Our target is a thiol-disulfide isomerase/thioredoxin from Bacillaceae: MELKKVTLEEAKEGIEQKRLYFLYLYGTNCSVCHALLPQVEDVLKDFPQITREKLNVHEIPEAAGAFSVFTIPVLLLYVNGKESIREARFVNIESFRSSLNRIVTLLD

Our starting binder is a nanobody: QLQLVESGGGLVQAGGSLRLSCTASGSIYSGGWFRQGPGKEREFVAYIFGDDPGTYYADSVKGRFTISRDNAKNTLYLQMNSLKSEDTAVYYCAAVPPNAKDELVWGKGTRVTVSS

Structure prediction before any mutation:
């Protein structure tokens, strides 16, 4: 399932309203972001309870300050509005999967 | 390890221009400028990512400020035109070193005061 592209306001709403909220922070011409996104989508298929959205920081420069994003890609998971996973730049997809498993298991 | 030194701050009249420089002790992957006005939190101004999408800016400075870099000199620049009193702040350079994930290194800051 593809990630829905959102505005900064929509991302803040998702963080505030969803128990489990994932945000993918990327840029328009980021080849690493483009290559990684399908792998992130595949991991998230195993976690249907997680709301998943993406935000283009090149289109919304204020997001860099709002989420402390200074490299891309950045993968964020919020649990009850609190940032609980942050993977940045050199993302290990299996480490990300393991972190998601751990958090989901602890919330059950 | 990586050290950043800003210069070029000072007192300028509204409508005027200043150019800030940030010289790094080594290579920079990505970097930019932030500022903190009196009684305010530090805010984003402009940033250059290390990959190819170039530069971007806070809405409050678009069209007035230009960020650039000179990789041979390990230097970031901020050209500030059409300055307003609202631009008065301490301006900080910040950068990600080549092998860091997402860790910013910060400069000491340089004060810009815009008088009317």
């Amino acid at each position: 399932m593809e990630l829905k592209k959102v505005t900064l306001e929509e991302a803040k709403e998702g963080i505030e309203q969803k128990r489990l909220y994932f945000l993918y922070l990327y840029g328009t011409n980021c080849s690493v972001c483009h290559a990684l996104l399908p792998q992130v989508e595949d991991v998230l298929k195993d976690f249907p309870q997680i709301t998943r959205e993406k935000l283009n920081v090149h289109e919304i420069p204020e997001a860099a300050g709002a989420f402390s994003v200074f490299t891309i890609p950045v993968l964020l998971l919020y649990v009850n509005g609190k940032e609980s996973i942050r993977e940045a730049r050199f993302v290990n997809i299996e480490s990300f999967r393991s972190s998601l498993n751990r958090i989901v298991t602890l919330l059950d | 390890q990586l050290q950043l030194v800003e210069s070029g701050g000072g007192l300028v009249q509204a409508g005027g221009s200043l150019r800030l420089s940030c010289t790094a002790s080594g290579s920079i992957y990505s970097g930019g400028w932030f500022r903190q006005g009196p009684g305010k939190e530090r805010e984003f101004v402009a940033y250059i990512f290390g990959d190819d999408p170039g530069t971007y800016y806070a809405d409050s400075v678009k069209g007035r400020f230009t960020i650039s870099r000179d990789n041979a000199k390990n230097t970031l620049y901020l050209q500030m035109n059409s300055l307003k009193s609202e631009d008065t702040a301490v301006y900080y350079c910040a950068a990600v070193p080549p092998n860091a994930k997402d860790e910013l290194v910060w400069g000491k800051g340089t004060r810009v005061t815009v008088s009317s």

Residues are numbered sequentially along each chain, not by an antibody scheme. All the structures and effects on binding here are predicted by computation, not measured at the bench.

The site is made mostly of target loops, around Asn29 and Cys30, Val57 and His58, Ser68 to Ile72, and Arg89 and Phe90. A helix adds Pro61 to Gly65, and a strand adds Arg86 to Ala88. At the start, binder Ser30, Phe34, Tyr47 and Phe49 gather around target Phe70, while the binder's third variable loop runs past target Thr71 and Arg89. We compare each mutant with the parent, meaning the best design so far.

## Mutant 1: position 51

We begin with binder aspartate 51 to glycine, and the modelled interface is essentially unchanged. The aspartate only grazes target Cys30 and Ile72, and the glycine is similarly marginal beside target Asn29 and Cys30. There seems to be little contact to lose, and the starting design remains the parent.

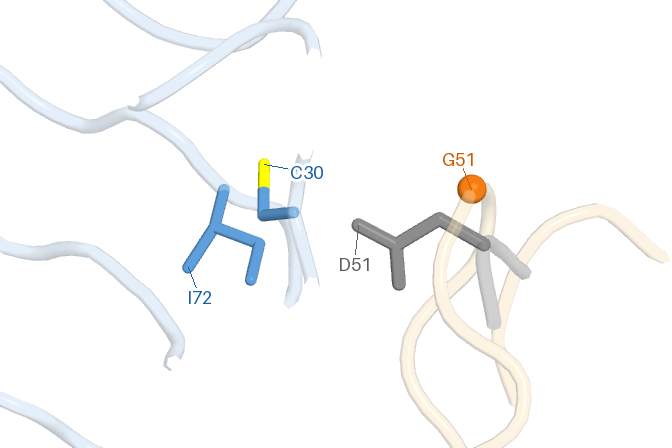
Aspartate 51 to glycine, with the old side chain in gray, the new residue in orange, and target Cys30 and Ile72 in blue. Here and below, any dashes link polar atoms that lie close in one sampled model; only those that persist from model to model count as bonds in the text.

## Mutant 2: positions 29 and 56

Now take binder tyrosine 29 to glutamine together with tyrosine 56 to leucine. The modelled interface deteriorates sharply. In the parent, Tyr29 lies against target Thr71 and Arg89, and Tyr56 against target His58 and Pro61. The mutant cannot be placed reliably on the target, so we have no new contacts to inspect. One or both rings probably matter, and both stay.

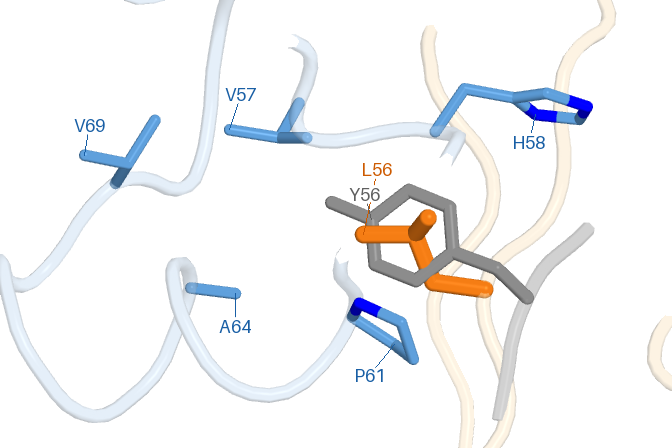
Tyrosine 56 to leucine, near target Val57, His58 and Pro61.

## Mutant 3: position 102

With aspartate 102 to asparagine, in the binder's third variable loop, the modelled interface improves. The aspartate forms a salt bridge with target Arg86 and touches Ala88. The asparagine gives up that bridge but hydrogen-bonds to the target backbone at Ser68, Phe70 and Thr71, and to the Thr71 side chain, while resting against Phe70 and Ala88.

An amide can donate hydrogen bonds as well as accept them, whereas a carboxylate only accepts. That is probably why it suits this loop. This mutant becomes the parent.

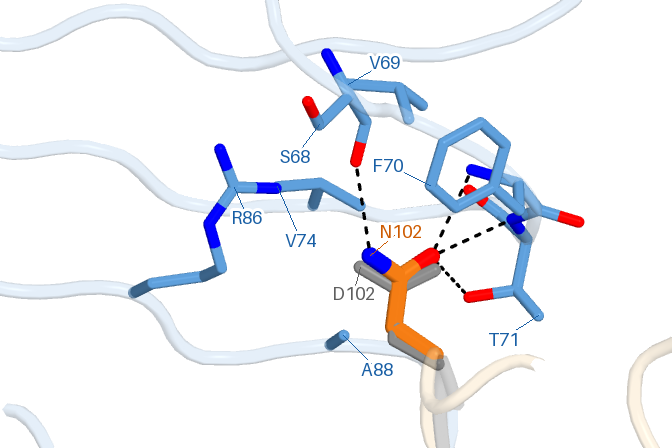
Aspartate 102 to asparagine, with target Ser68, Phe70, Thr71, Arg86 and Ala88.

## Mutant 4: position 102

Change asparagine 102 to isoleucine, and the modelled interface deteriorates. Isoleucine leans on target Arg86 and Ala88, but its hydrocarbon side chain cannot hydrogen-bond to the Phe70 loop. Binder Lys101 trades its contact with target Ala88 for a salt bridge to Glu87, which apparently does not compensate. We keep Asn102.

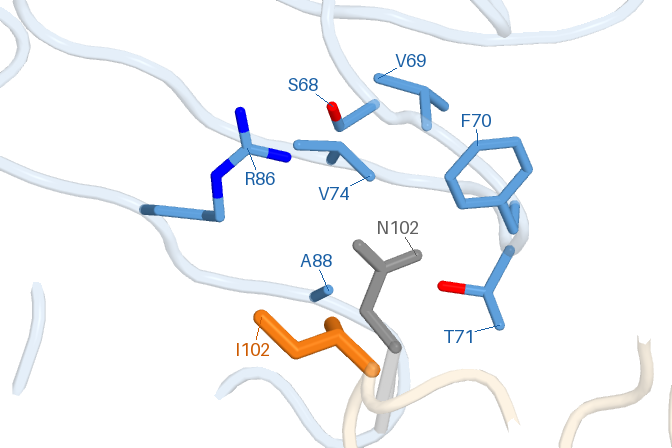
Asparagine 102 to isoleucine, among target Phe70, Thr71, Arg86 and Ala88.

## Mutant 5: positions 55 and 99

Next come threonine 55 to alanine and asparagine 99 to arginine, and together they improve the modelled interface. Binder position 55 has no consistent target contact in either form, and position 99 only brushes target Arg89 and Phe90 before and after. Binder Phe49 even loses touch with target Thr71. The contacts do not explain the gain, and we cannot credit either mutation alone. Both go forward.

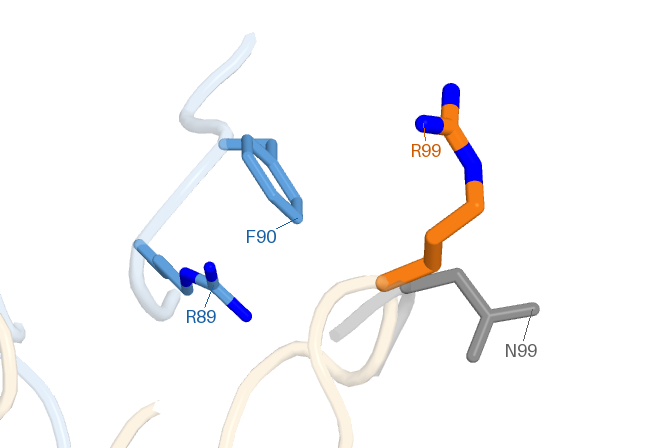
Asparagine 99 to arginine, beside target Arg89 and Phe90.

## Mutant 6: positions 49 and 97

Pairing phenylalanine 49 to isoleucine with proline 97 to tyrosine makes the modelled interface deteriorate. Binder Phe49 spans target Val57, His58 and Phe70, whereas isoleucine meets Phe70 and Thr71. Position 97 keeps its backbone hydrogen bond to target Arg89.

Elsewhere, binder Tyr47 loses its hydrogen bond to the target Phe70 backbone, and binder Asp51 and Val96 come away from target Ile72 and Phe70, respectively. Losing either the broad ring or the rigid proline could unsettle these neighbours. Neither mutation is kept.

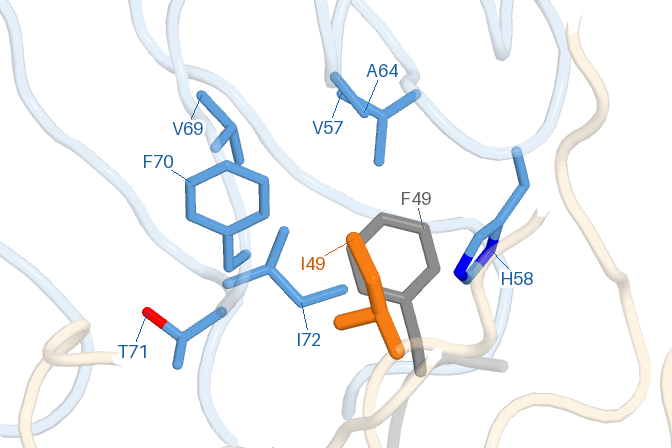
Phenylalanine 49 to isoleucine, with target Val57, His58, Phe70 and Thr71.

## Mutant 7: position 104

When we take leucine 104 to alanine, the modelled interface improves. Both side chains touch target Phe70, but now binder Trp106 reaches that ring too, and binder Tyr56 gains a hydrogen bond to target His58. In exchange, binder Phe49 leaves Phe70 and binder Asp52 leaves His58. A smaller residue may let the surfaces settle together differently. Ala104 joins the parent.

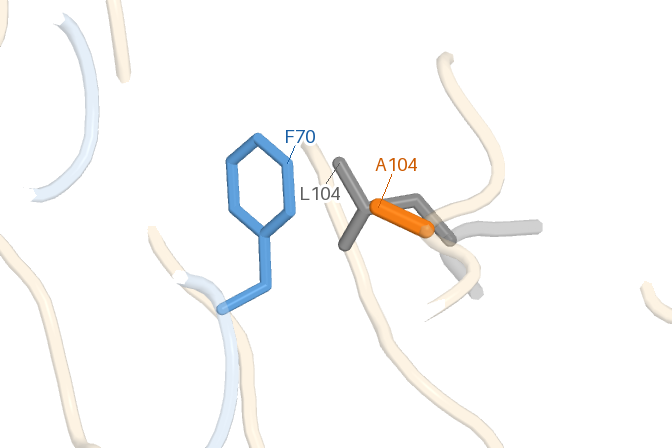
Leucine 104 to alanine, next to target Phe70.

## Mutant 8: position 51

Here the mutation is aspartate 51 to serine, and the modelled interface improves. In this parent the aspartate sits against target Cys30 and Ile72, as does the serine. The new hydrogen bonds are nearby, from binder Asp52 to target His58 and from binder Tyr56 to target Asn29.

A small, neutral, polar side chain may help position this loop. Removing the charge may not be the whole story, since glycine makes no difference, albeit in an earlier parent. We carry Ser51 forward.

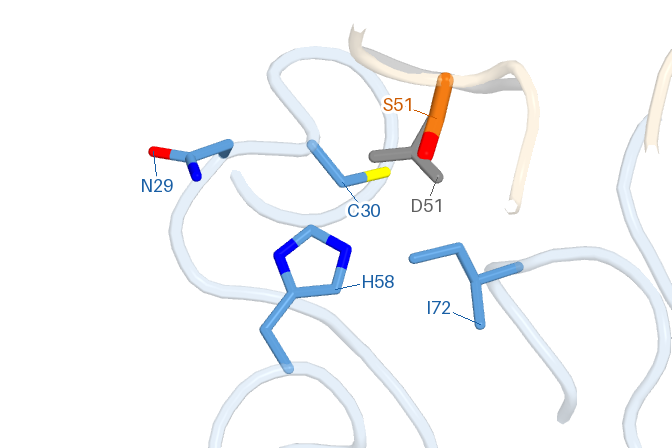
Aspartate 51 to serine, with target Asn29, Cys30, His58 and Ile72.

## Mutant 9: position 101

On changing lysine 101 to tryptophan, the modelled interface deteriorates badly. The backbone hydrogen bond to target Thr71 survives, but the residue's contact shifts from target Ala88 to Phe90. Binder Phe49 also swaps target Ala64 for Ile72. A rigid, bulky ring may fit poorly where a flexible cation sits, though these shifts hardly account for so large a loss. Lys101 stays.

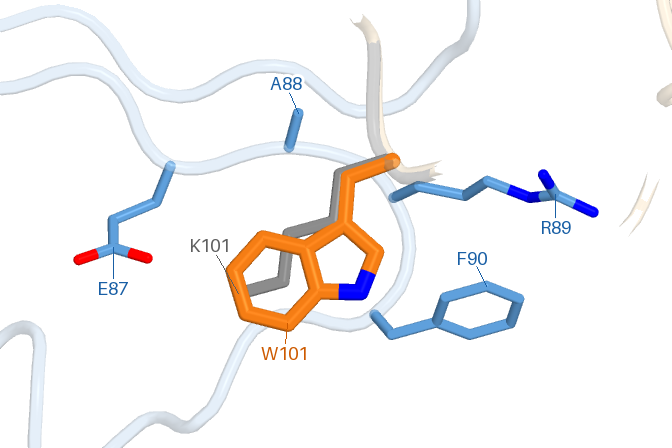
Lysine 101 to tryptophan, alongside target Glu87 to Phe90.

## Mutant 10: position 102

What about asparagine 102 to tyrosine? The modelled interface deteriorates. The ring lies against target Arg86 and Ala88, the hydrogen bonds to Ser68, Phe70 and Thr71 vanish, and binder Lys101 parts from Ala88. Tyrosine has a hydroxyl, but presumably holds it too far out to replace the amide. The parent stands.

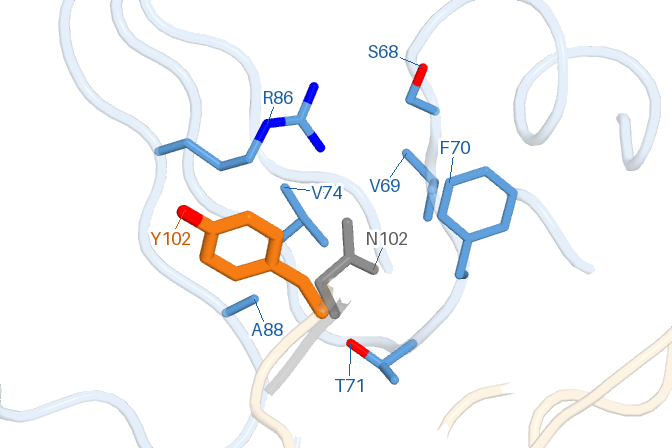
Asparagine 102 to tyrosine, with target Ser68, Phe70, Thr71, Arg86 and Ala88.

## Mutant 11: position 104

With alanine 104 to tyrosine, the modelled interface deteriorates. Tyrosine keeps the contact with target Phe70 and adds Ser68, but binder Asn102 no longer nestles against Phe70. Alanine does better than both leucine and tyrosine, which suggests that bulk here interferes with the neighbours. We retain Ala104.

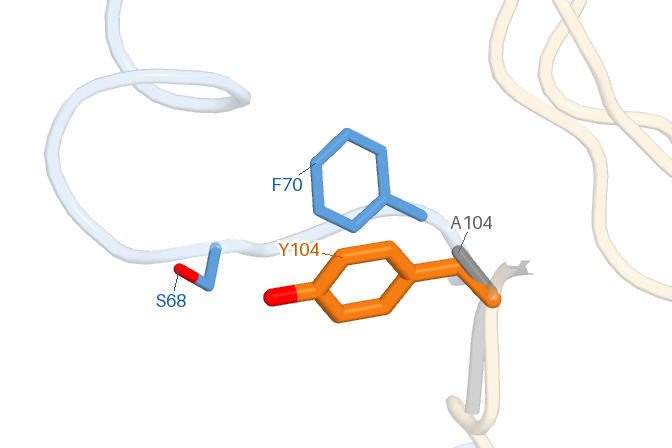
Alanine 104 to tyrosine, beside target Ser68 and Phe70.

## Mutant 12: position 29

Binder tyrosine 29 to leucine causes the modelled interface to deteriorate. Tyrosine reaches both target Thr71 and Arg89, while leucine reaches only Arg89. Further off, binder Phe49 loses target Ala64, binder Ser51 loses target Cys30, and binder Tyr56 loses its hydrogen bond to target Asn29. The long, flat side chain may help seat the whole nanobody, and Tyr29 remains.

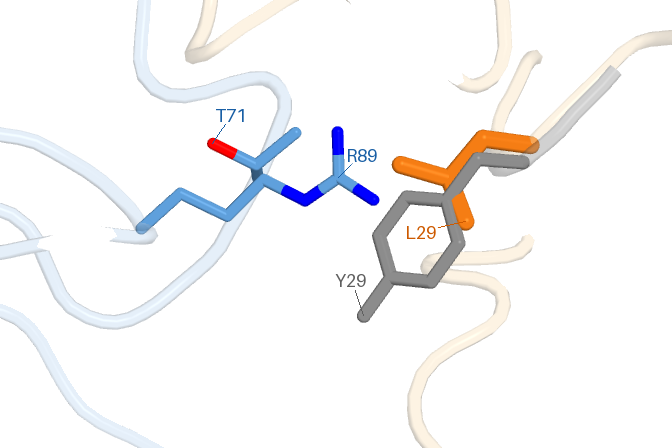
Tyrosine 29 to leucine, near target Thr71 and Arg89.

## Mutant 13: positions 99 and 101

Combine arginine 99 to glycine with lysine 101 to arginine, and the modelled interface holds about steady. Position 99 still just skims target Arg89 and Phe90. Arg101 preserves lysine's contacts with target Thr71 and Ala88, and also touches Phe90 and hydrogen-bonds to its backbone. Binder Phe49 picks up target Ile72. The mutations could each be neutral or could cancel, and neither is adopted.

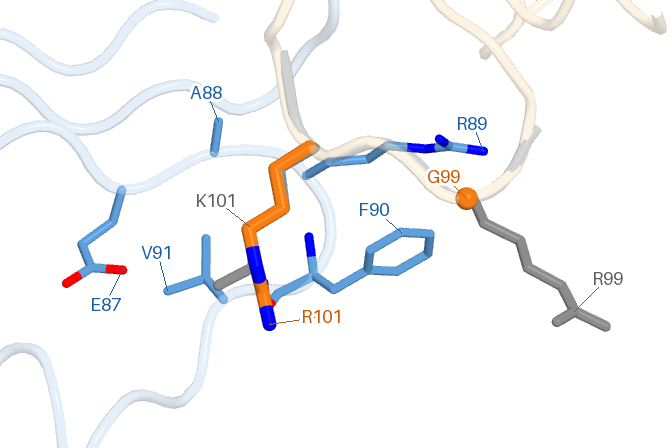
Arginine 99 to glycine and lysine 101 to arginine, along target Glu87 to Val91.

## Mutant 14: position 102

Going from asparagine 102 to glutamate, the modelled interface deteriorates. Much like the original aspartate, glutamate forms a salt bridge with target Arg86 and touches Ala88, without the hydrogen bonds to the Phe70 loop. Binder Lys101 also loses Ala88. The charge pair seems a poor substitute for the amide's network, so Asn102 stays.

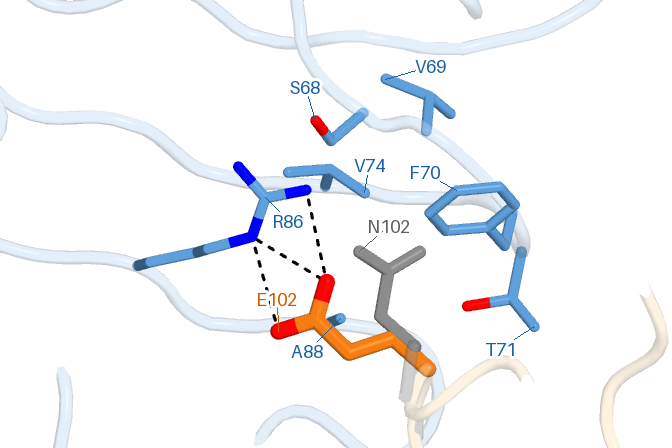
Asparagine 102 to glutamate, with target Phe70, Thr71, Arg86 and Ala88.

## Mutant 15: positions 51 and 102

This mutant carries serine 51 to aspartate and asparagine 102 to aspartate. The modelled interface deteriorates steeply. Asp102 exchanges the loop hydrogen bonds for the salt bridge to target Arg86. Asp51 keeps target Ile72 and gains a hydrogen bond to His58 but loses Cys30, and binder Tyr56 no longer bonds to target Asn29. Each mutation reverses an earlier gain, so both plausibly contribute. The parent is unchanged.

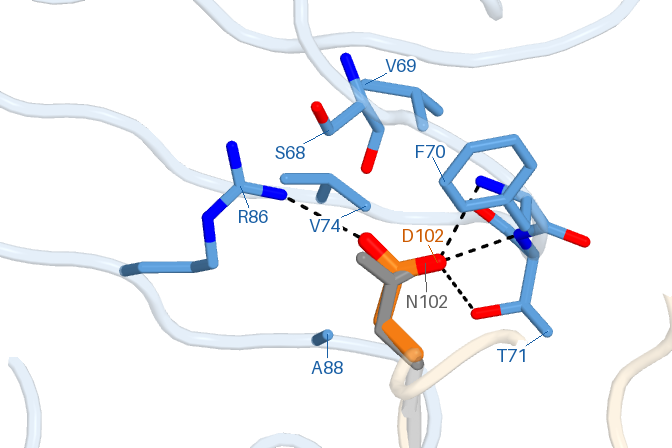
Asparagine 102 to aspartate, among target Ser68, Phe70, Thr71 and Arg86.

## Mutant 16: position 30

Turn binder serine 30 to tyrosine, and the modelled interface deteriorates severely. Serine hydrogen-bonds to the backbone of target Phe70, whereas tyrosine simply presses against Thr71. Binder Tyr29, Phe49 and Ser51 lose their contacts with target Thr71, Ala64 and Cys30, respectively. A large ring in this close space probably pushes the surfaces out of register. We keep Ser30.

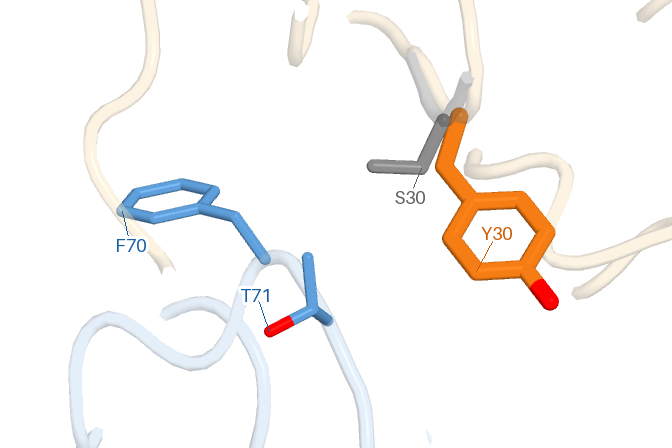
Serine 30 to tyrosine, next to target Phe70 and Thr71.

## Mutant 17: position 56

For tyrosine 56 to asparagine, the modelled interface deteriorates by a wide margin. Tyrosine lies against target His58 and Pro61 and hydrogen-bonds to Asn29 and His58. Asparagine retains the His58 bond and the Pro61 contact but loses the rest. Binder Asp52 loses its own bond to His58, and binder Phe49 shifts from target His58 and Ala64 to Val69, Phe70 and Thr71. Tyrosine's reach and broad face appear to organize this side of the site, and it stays.

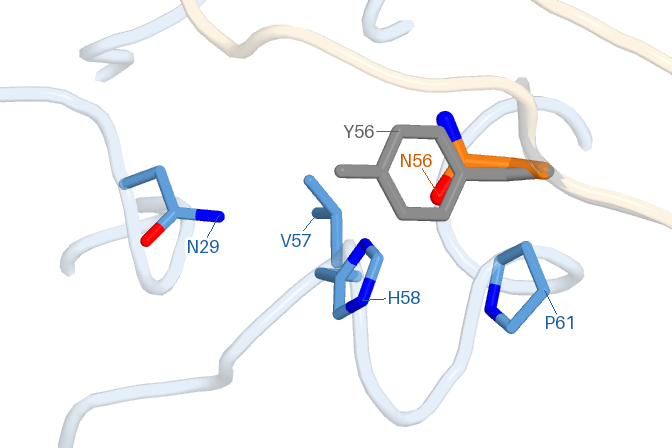
Tyrosine 56 to asparagine, with target Asn29, Val57, His58 and Pro61.

## Mutant 18: position 101

Lysine 101 to arginine, on its own, leaves the modelled interface much as it is. Both residues bond through their backbone to target Thr71 and touch Ala88. Arginine adds contact with target Phe90 and a hydrogen bond to its backbone, without a predicted benefit, so Lys101 remains. Comparison with mutant 13 suggests that the binder's Arg99 side chain matters little, at least alongside Arg101.

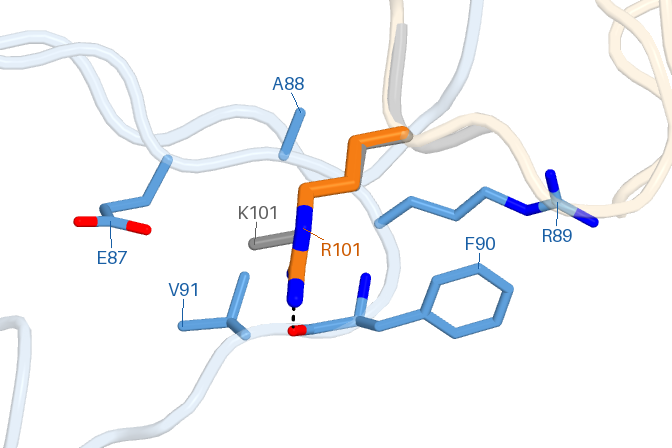
Lysine 101 to arginine, beside target Ala88, Arg89 and Phe90.

## The resulting design

The best design overall is mutant 8: QLQLVESGGGLVQAGGSLRLSCTASGSIYSGGWFRQGPGKEREFVAYIFGSDPGAYYADSVKGRFTISRDNAKNTLYLQMNSLKSEDTAVYYCAAVPPRAKNEAVWGKGTRVTVSS

It differs from the start at Ser51, Ala55, Arg99, Asn102 and Ala104. Its modelled interface is greatly improved and is predicted with confidence.

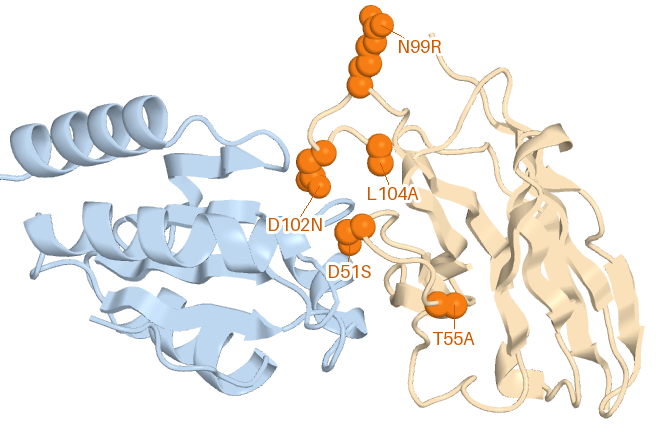
The whole final complex, with the target in pale blue, the binder in pale orange, and side chains that differ from the start as orange spheres.

So what does this target want? The predictions favor a binder that engages both the backbone and the ring of target Phe70. Binder Ser30, Tyr47 and Asn102 supply the hydrogen bonds, while Phe34, Tyr47, Val96, Ala104 and Trp106 provide nonpolar contact. At 102 they prefer the short neutral amide to the acidic, aliphatic and aromatic alternatives tried, and at 104 a small side chain.

On the flanks, they favor tyrosine at binder position 29, across target Thr71 and Arg89, and at 56, against target Asn29, His58 and Pro61. Serine suits position 51, beside target Cys30 and Ile72. The backbone of binder residues 98, 100 and 101 holds target Arg89 and Thr71, with either lysine or arginine acceptable at 101. Ala55 and Arg99 show their benefit only as a pair, and Phe49 and Pro97 are likewise tested only together.

The predictions argue against large rings at binder positions 30, 101 and 104, against shrinking the flanking tyrosines, and against trading the hydrogen bonds of Asn102 for a salt bridge to target Arg86.